Mutating a nanobody against the mono-oxygenase ydhR

A proline set within a helix is the most distinctive residue of this site on ydhR, a mono-oxygenase from Pseudomonadota. The rest of the site is mostly helical too, and mixes aromatic and aliphatic side chains with charged ones. Every structure and outcome described here comes from computational prediction, not measurement.

Target sequence: MITAIVNFKLPADIDAQKAAELFKGSAPKYRGMKGLVRKYYLFDAEKRIGGGVYLWKSKADAEAVYTPQWQAYIAERYGAPPEIRYFETSVVVDNETDTILADAA

Starting nanobody: EVQLVESGGGLVQPGGSLRLSCAASGGTSDTYTTGWFRQAPGKEREFVAAIDRKKGSTAYADSVKGRFTISADNSKNTAYLQMNSLKPEDTAVYYCAKVRWYYDIDWGQGTLVTVSS

Computed backbone of the complex, before any changes:
């Protein structure tokens, strides 16, 4: 599995409550999305950073969403490209479901 | 460019029903959801419902779950919001929205729904 951390600058007029409402509007896109295990919507009002943490089954699944066209579109619309950082993810602990997702050793 | 046109707003008594329509024209991207938001006088605009027209997956605000149903007709590029068991608290201007992700939202002009005796 692989984790993608995607960050970009917030619009100046968005606060935490507005961001939460807007994020809900996009959520259906990610339900059942190929290869997506989990997504967290992120908001940092102090540093003015928005984004998401995505847990993907593979990097190929992630890259099918974070296309060069999508990145160019974001850069044009928000004035800067998204920052995308990938991390290999071998273990996930989920205390709400009492599960451990792990690669075979 | 996508243009969004809402219709179906009006005056209705508590317990009544309305169906809102959102017709989309222009734009051909498959990377967005169609959503409904609402804004009551003196309040912030809030999320109501959204649908991914390709997969049919939905999301609803807790305040409308079980009363409102969002659907889509892809042949007409139109999304619908069926509003049942309406309450005075549902009074607002309802906005159709094209939601790509995060803050990438295109808004319609809005349609007024008034729930009053």
């Amino acid at each position: 599995m692989i984790t993608a951390i995607v960050n970009f600058k917030l619009p100046a007029d968005i606060d935490a409550q507005k961001a939460a409402e807007l994020f809900k509007g996009s959520a259906p896109k990610y339900r059942g999305m190929k290869g997506l295990v989990r997504k967290y919507y992120l908001f940092d009002a102090e540093k003015r950073i928005g984004g998401g943490v995505y847990l993907w089954k593979s990097k190929a699944d992630a890259e099918a969403v974070y296309t060069p066209q999508w990145q160019a579109y974001i850069a044009e619309r928000y004035g800067a490209p998204p920052e995308i950082r990938y991390f290999e993810t071998s273990v996930v602990v989920d205390n709400e479901t009492d599960t451990i997702l792990a690669d075979a050793a | 460019e996508v243009q969004l046109v809402e219709s179906g707003g009006g005056l209705v008594q508590p317990g009544g029903s309305l169906r809102l329509s959102c017709a989309a024209s222009g734009g051909t991207s498959d990377t967005y959801t169609t959503g409904w938001f609402r804004q009551a006088p003196g309040k912030e605009r809030e999320f109501v419902a959204a649908i991914d027209r390709k997969k049919g997956s939905t999301a609803y605000a807790d305040s409308v779950k079980g009363r409102f149903t969002i659907s889509a007709d892809n042949s007409k590029n139109t999304a619908y919001l069926q509003m049942n068991s309406l309450k005075p608290e549902d009074t607002a201007v309802y906005y159709c929205a094209k939601v790509r992700w995060y803050y990438d939202i295109d808004w319609g002009q809005g349609t007024l729904v008034t729930v009053s005796s």

At the start, the nanobody's CDR2 loop lies against that proline, Pro28, while CDR3 reaches toward target Phe8, Phe23 and Arg77. Each mutant is made from, and compared with, the working design, meaning the best design so far.

1. Problem: In CDR1, Thr33 hydrogen-bonds to the backbone of target Gly25. What does T33I do? Solution: The mutant ranks far lower, and no reliable bound position emerges. Isoleucine keeps threonine's branching but is larger and has no hydroxyl, so the lost bond or the added bulk is probably responsible.

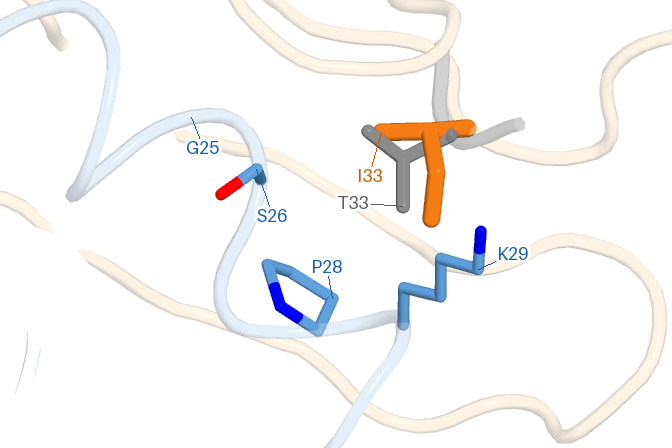
T33I beside target Gly25, Ser26, Pro28 and Lys29, with the old side chain gray, the new one orange and target residues blue. Dashes in these pictures mark polar contacts in a single prediction; the text counts only contacts that most of the models share.

2. Problem: Binder Lys55 and Ser57, in CDR2, hydrogen-bond to the target backbone at Lys29 and Pro28, respectively. Tyr102, in CDR3, touches target Phe8, Phe23, Tyr41 and Gly51 and hydrogen-bonds to Tyr54. How do K55G, S57A and Y102S fare together? Solution: Predicted binding is greatly reduced, and the complex is uncertain. Removing polar groups and an aromatic ring may weaken both loops' hold, but no one mutation can be blamed.

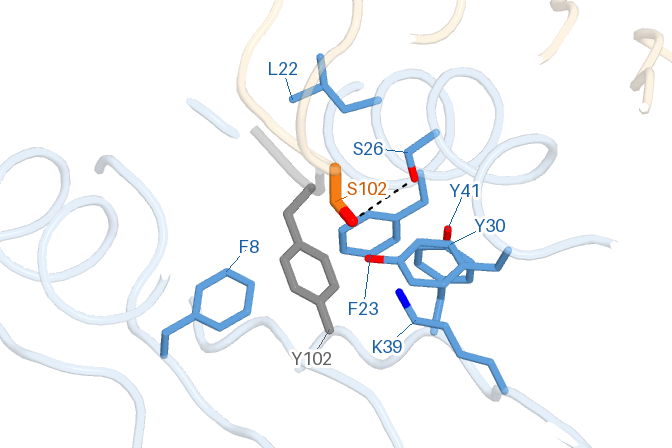
Y102S among target Phe8, Phe23, Lys39 and Tyr41.

3. Problem: S57N changes only the binder serine that bonds to the backbone of target Pro28. What follows? Solution: It is predicted to impair binding severely, leaving no dependable pose. Asparagine can also donate a hydrogen bond, but its larger amide may not fit where the short hydroxyl does.

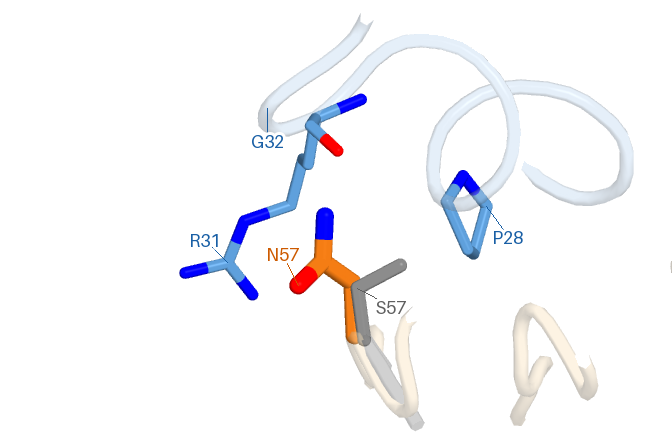
S57N overlaid on the earlier pose, near target Pro28, Arg31 and Gly32.

4. Problem: Binder Lys55 bonds to the backbone of target Lys29, and binder Tyr102 sits against target Phe8, Phe23 and Tyr41. What is the effect of K55S with Y102G? Solution: The pair ranks much lower and cannot be placed confidently. Glycine likely vacates the aromatic cluster and loosens CDR3, while serine lacks lysine's reach; their effects are not separated.

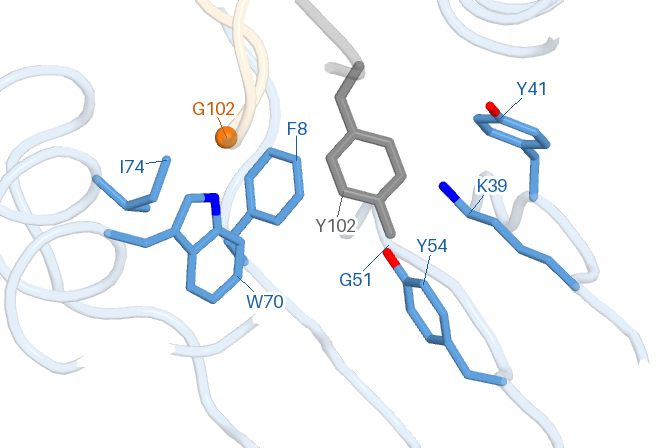
Y102G overlaid on the earlier pose, near target Phe8, Tyr41, Gly51 and Tyr54.

5. Problem: In CDR2, Thr58 hydrogen-bonds through its backbone to target Arg31. In CDR3, Tyr103 contacts target Phe8, Leu10, Pro11, Ile14, Ala19, Leu22 and Phe23. What happens with T58R and Y103D? Solution: Predicted binding is greatly improved, and this becomes the working design. Arg58 keeps the backbone bond. Asp103 touches target Ile14, forms a salt bridge and a backbone hydrogen bond with Arg77, and hydrogen-bonds to Tyr78. These polar links plausibly outweigh the lost packing, although neither mutation is tested alone.

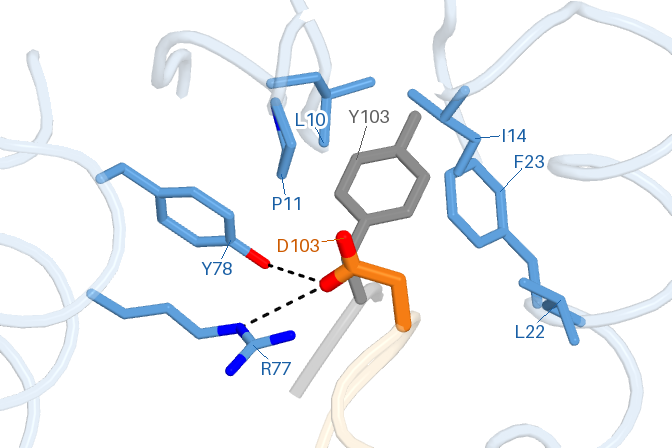
Y103D among target Ile14, Leu22, Arg77 and Tyr78.

6. Problem: Binder Ser57 now rests against target Arg31 as well as bonding to the Pro28 backbone. How does S57T compare? Solution: It is predicted to diminish binding sharply, with no trustworthy placement. Threonine retains a hydroxyl, so its extra methyl presumably crowds the target or turns that hydroxyl away from its partner.

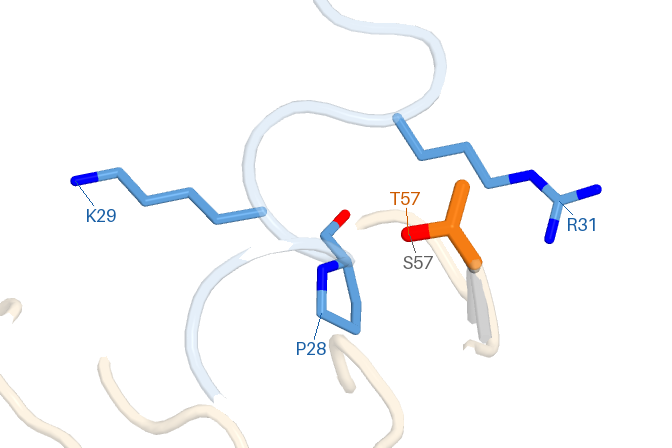
S57T overlaid on the earlier pose, near target Pro28, Lys29 and Arg31.

7. Problem: The backbone of binder Arg58 bonds to target Arg31, and Val99 in CDR3 lies against target Gly25 and Ser26. What do R58I and V99Y do? Solution: This mutant ranks far lower, and its bound arrangement is unresolved. Tyrosine may be too large for a position so close to the helix, though Ile58 could also contribute.

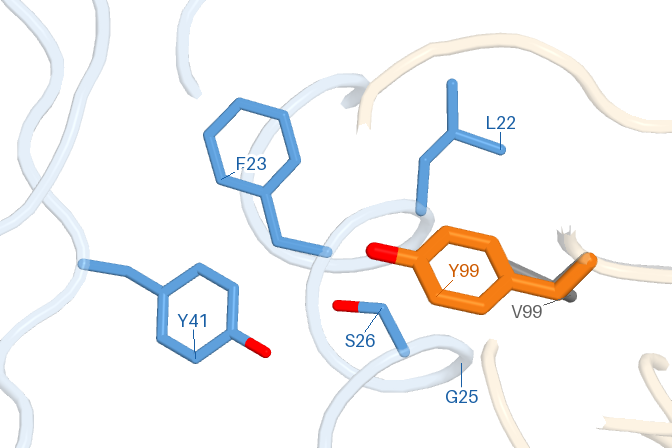
V99Y overlaid on the earlier pose, near target Leu22, Gly25 and Ser26.

8. Problem: Binder Tyr102 currently touches target Phe8, Phe23 and Tyr41 and hydrogen-bonds to Lys39. What does Y102F do? Solution: It is predicted to boost binding and is carried forward. Phe102 nestles among target Phe8, Leu10, Leu22 and Phe23. Elsewhere, binder Phe47 gains packing against target Glu21, and binder Trp101 loses packing against target Tyr78. Without its hydroxyl, the ring seems freer to settle among nonpolar side chains.

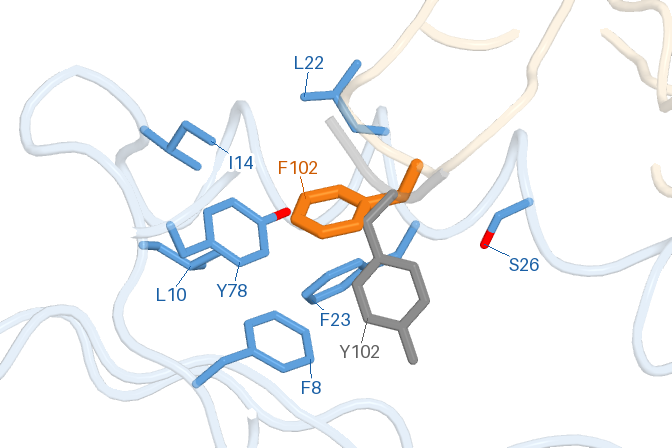
Y102F among target Phe8, Leu10, Leu22 and Phe23.

9. Problem: Asp52 in CDR2 leans on target Pro28. How does D52T fare? Solution: Predicted binding is much reduced, and no clear pose is found. The packing contact alone does not explain this. Threonine's branching may fit poorly, or the negative charge may be useful near target Lys29.

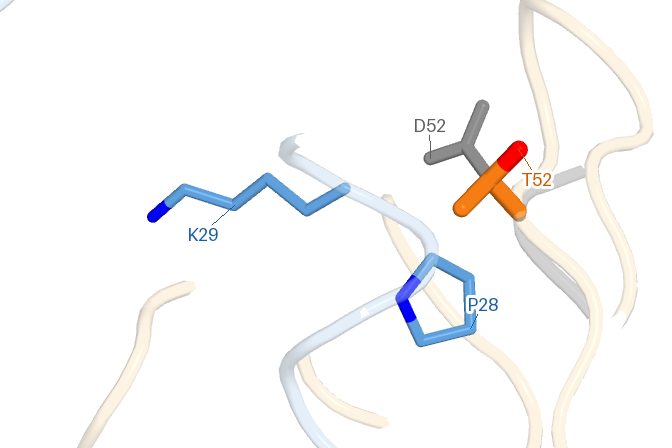
D52T overlaid on the earlier pose, near target Pro28 and Lys29.

10. Problem: Binder Phe102 contacts target Phe8, Leu10, Leu22 and Phe23. What comes of F102L? Solution: The mutation is predicted to impair binding greatly. Leu102 still reaches target Phe8 and Phe23 but loses the leucines, and binder Trp101 loses a hydrogen bond to target Tyr78. Hydrophobicity alone appears insufficient; the pocket probably suits a broad, flat ring.

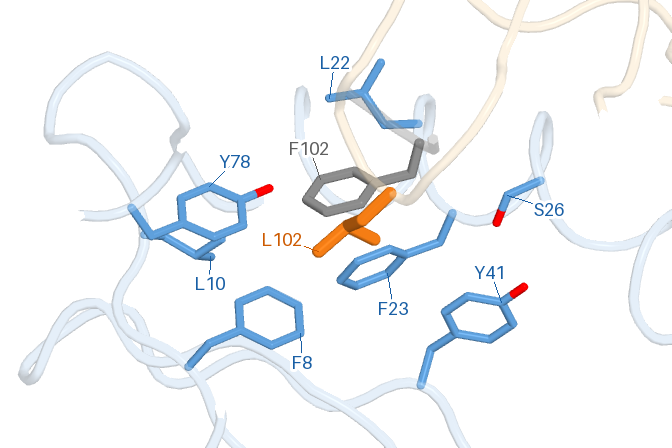
F102L among target Phe8, Leu10, Leu22, Phe23 and Tyr78.

11. Problem: Binder Ser57 meets target Pro28 and Arg31, and binder Phe102 fills the pocket by target Phe23. In CDR3, Trp101 touches target Phe8, Trp70, Tyr73 and Ile74 and bonds to Tyr78. What about S57K, W101F and F102P together? Solution: They rank far lower, without a credible complex. The serine hydroxyl, the indole donor and the pocket's ring all go, and proline constrains the loop, so any of the mutations could be responsible.

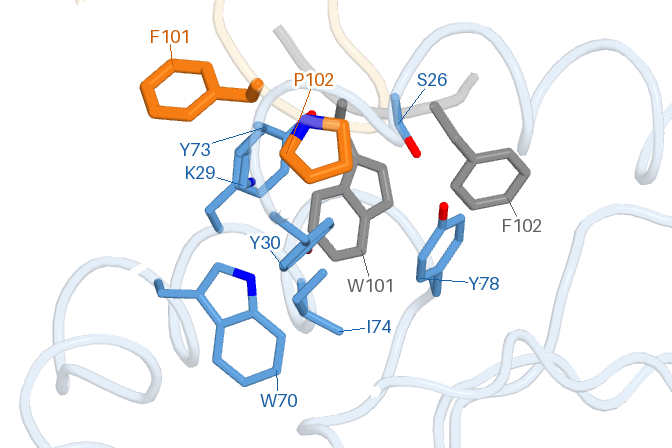
W101F and F102P overlaid on the earlier pose, near target Trp70, Tyr73, Ile74 and Tyr78.

12. Problem: Binder Asp103 forms a salt bridge with target Arg77, hydrogen-bonds to Arg77 and Tyr78, and touches Ile14. What does D103N do? Solution: Predicted binding is steeply reduced, and the nanobody's position becomes uncertain. Asparagine is nearly the same size but neutral, which suggests that the charge facing target Arg77 matters.

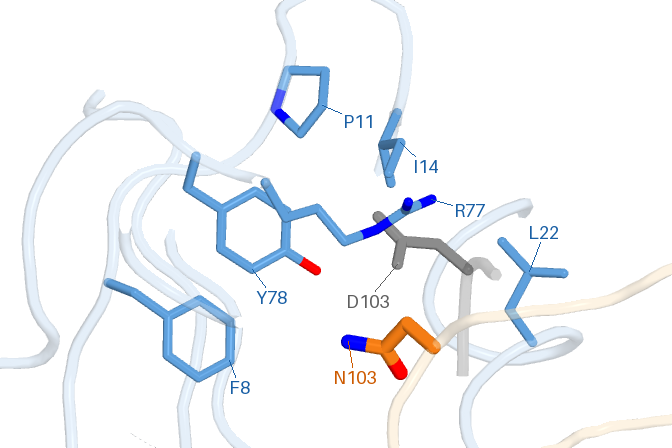
D103N overlaid on the earlier pose, near target Ile14, Arg77 and Tyr78.

13. Problem: Arg100 in CDR3 has no consistent contact with the target. What is the effect of R100P? Solution: The mutant ranks much lower and has no reliable pose. Contacts offer no explanation. Proline restricts the backbone and removes its amide hydrogen, so it may distort the loop that presents binder Trp101 and Phe102.

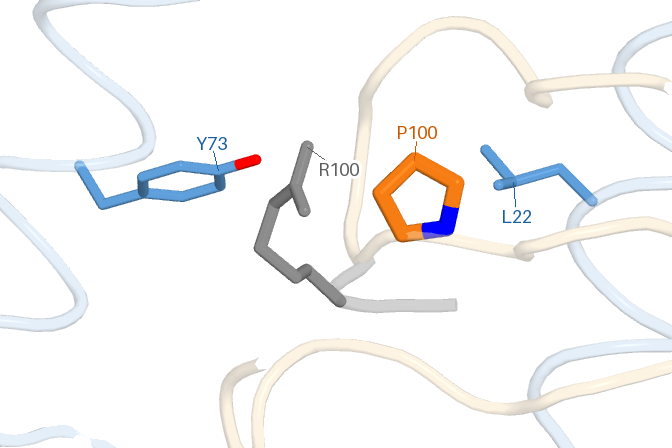
R100P beside target Leu22 and Tyr73.

14. Problem: Binder Phe102 sits by target Phe8 and Phe23, while binder Asp103 pairs with target Arg77. How do F102I and D103G fare? Solution: Together they are predicted to diminish binding heavily, and no convincing complex forms. Losing both ring and charge is a likely cause, consistent with the single mutants at these positions.

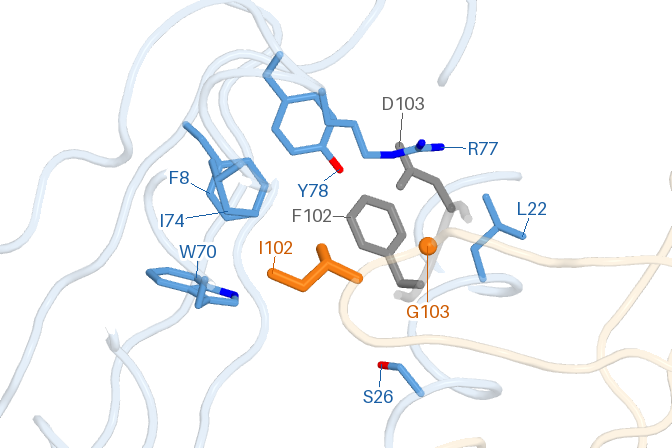
F102I and D103G overlaid on the earlier pose, near target Phe8, Leu22, Arg77 and Tyr78.

15. Problem: Binder Lys55 bonds to the backbone of target Lys29 and touches Gly32. Binder Arg58 bonds to target Arg31, and binder Asp103 to target Arg77 and Tyr78. What follows from K55S, R58T and D103E? Solution: The combination ranks far lower, with its placement in doubt. Glutamate keeps the charge but may carry it too far, and serine may fall short of the target backbone. Neither explanation is isolated.

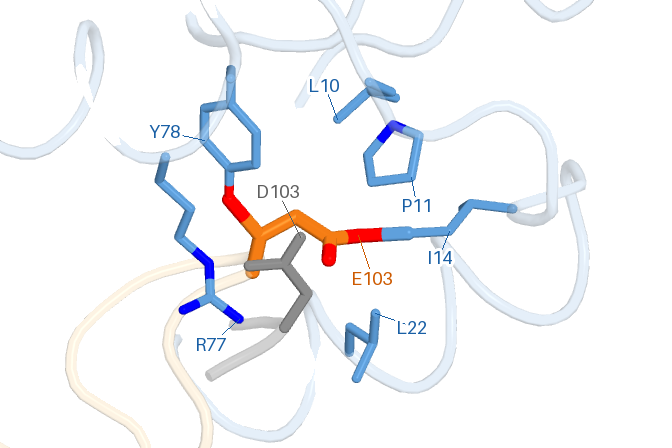
D103E among target Ile14, Leu22, Arg77 and Tyr78.

16. Problem: Binder Thr31, in CDR1, makes no lasting target contact. Binder Arg58 bonds through its backbone to target Arg31, and Ile105 in CDR3 grazes target Leu22. What do T31D, R58T and I105V do? Solution: They are predicted to improve binding, and all enter the working design. Their own contacts are unchanged. Elsewhere, binder Thr33 regains its bond to the backbone of target Gly25 and touches Lys29, while framework Phe37 meets target Glu21. Binder Ser57 loses contact with target Arg31, and target Tyr78 loses its bond to Trp101 and its packing with Asp103, both in CDR3. A small shift in seating may be responsible, but the contacts do not single out a mutation.

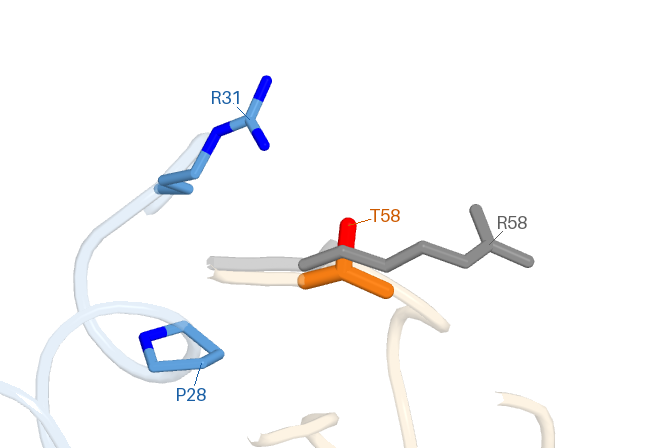
R58T beside target Pro28 and Arg31.

17. Problem: Binder Asp52 now lies against both Pro28 and Lys29 of the target. How does D52I compare? Solution: Predicted binding is greatly reduced, with no settled pose. Like threonine, isoleucine is uncharged and branches next to the backbone, so either shape or charge could account for both results.

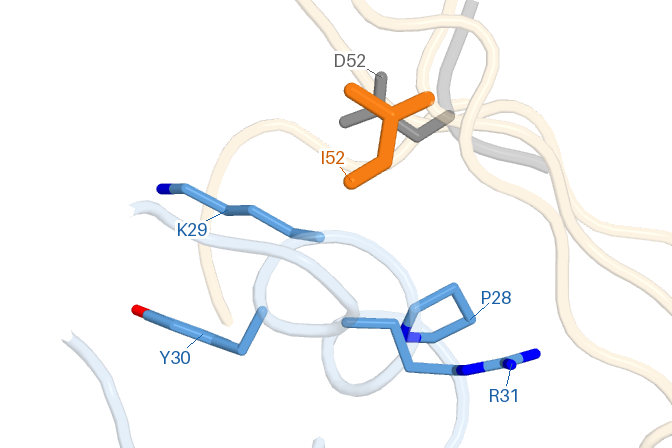
D52I beside target Pro28, Lys29, Tyr30 and Arg31.

18. Problem: Binder Arg100 now touches target Tyr73, and binder Phe102 is surrounded by target Phe8, Leu10, Ile14, Ala19, Leu22, Phe23 and Tyr78. What happens with R100I and F102T? Solution: The mutant ranks lower. Ile100 still touches target Tyr73, while Thr102 packs only against target Phe23 and hydrogen-bonds to Tyr78. Binder Thr33 loses its contacts with target Gly25 and Lys29, binder Phe37 trades target Glu21 for Leu22, and binder Val99 gains target Gly25 and Ser26. An underfilled pocket is a plausible cause, though Ile100 may play a part.

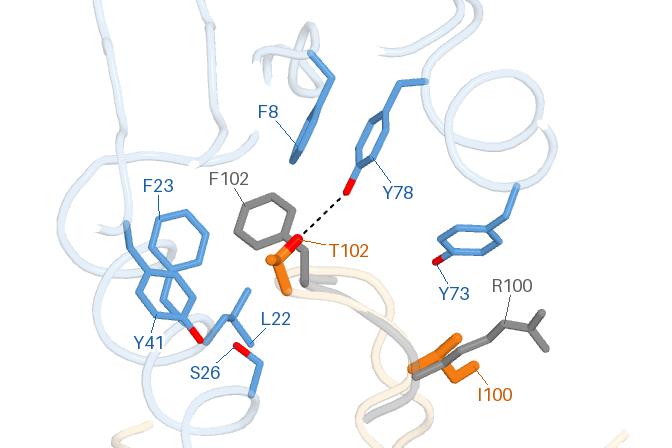
F102T and R100I among target Phe8, Phe23, Tyr73 and Tyr78.

The best design overall is mutant 16, which ranks far higher than the start and has a confidently predicted interface. It carries T31D, Y102F, Y103D and I105V, with position 58 back at threonine.

Final sequence: EVQLVESGGGLVQPGGSLRLSCAASGGTSDDYTTGWFRQAPGKEREFVAAIDRKKGSTAYADSVKGRFTISADNSKNTAYLQMNSLKPEDTAVYYCAKVRWFDDVDWGQGTLVTVSS

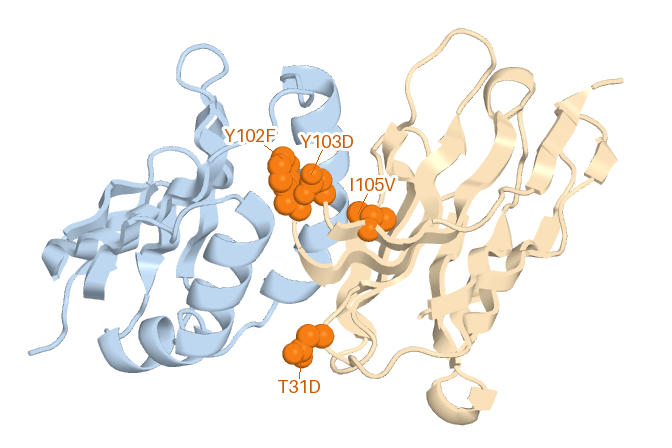
The whole final complex, with the target pale blue, the binder pale orange and side chains that differ from the start as orange spheres.

For this target, the predictions favor a CDR3 that places aromatic residues next to acidic ones. Binder position 102 does best with phenylalanine, in the pocket around target Phe8, Leu22 and Phe23, while binder Trp101 covers target Trp70, Tyr73 and Ile74. Position 103 favors aspartate facing target Arg77, which also pairs with the untested binder Asp104.

Along the target helix around Pro28, the predictions favor compact polar binder residues: Thr33 and Ser57 to bond to the target backbone, and Asp52 to rest against the proline. Binder Lys55 adds a bond to the target backbone but is never varied alone. Position 58 bonds through its own backbone and accommodates threonine or arginine. The predictions argue against extra bulk at binder positions 33 and 57, neutral branched residues at 52, proline at 100, nonaromatic residues at 102 and loss of the charge at 103.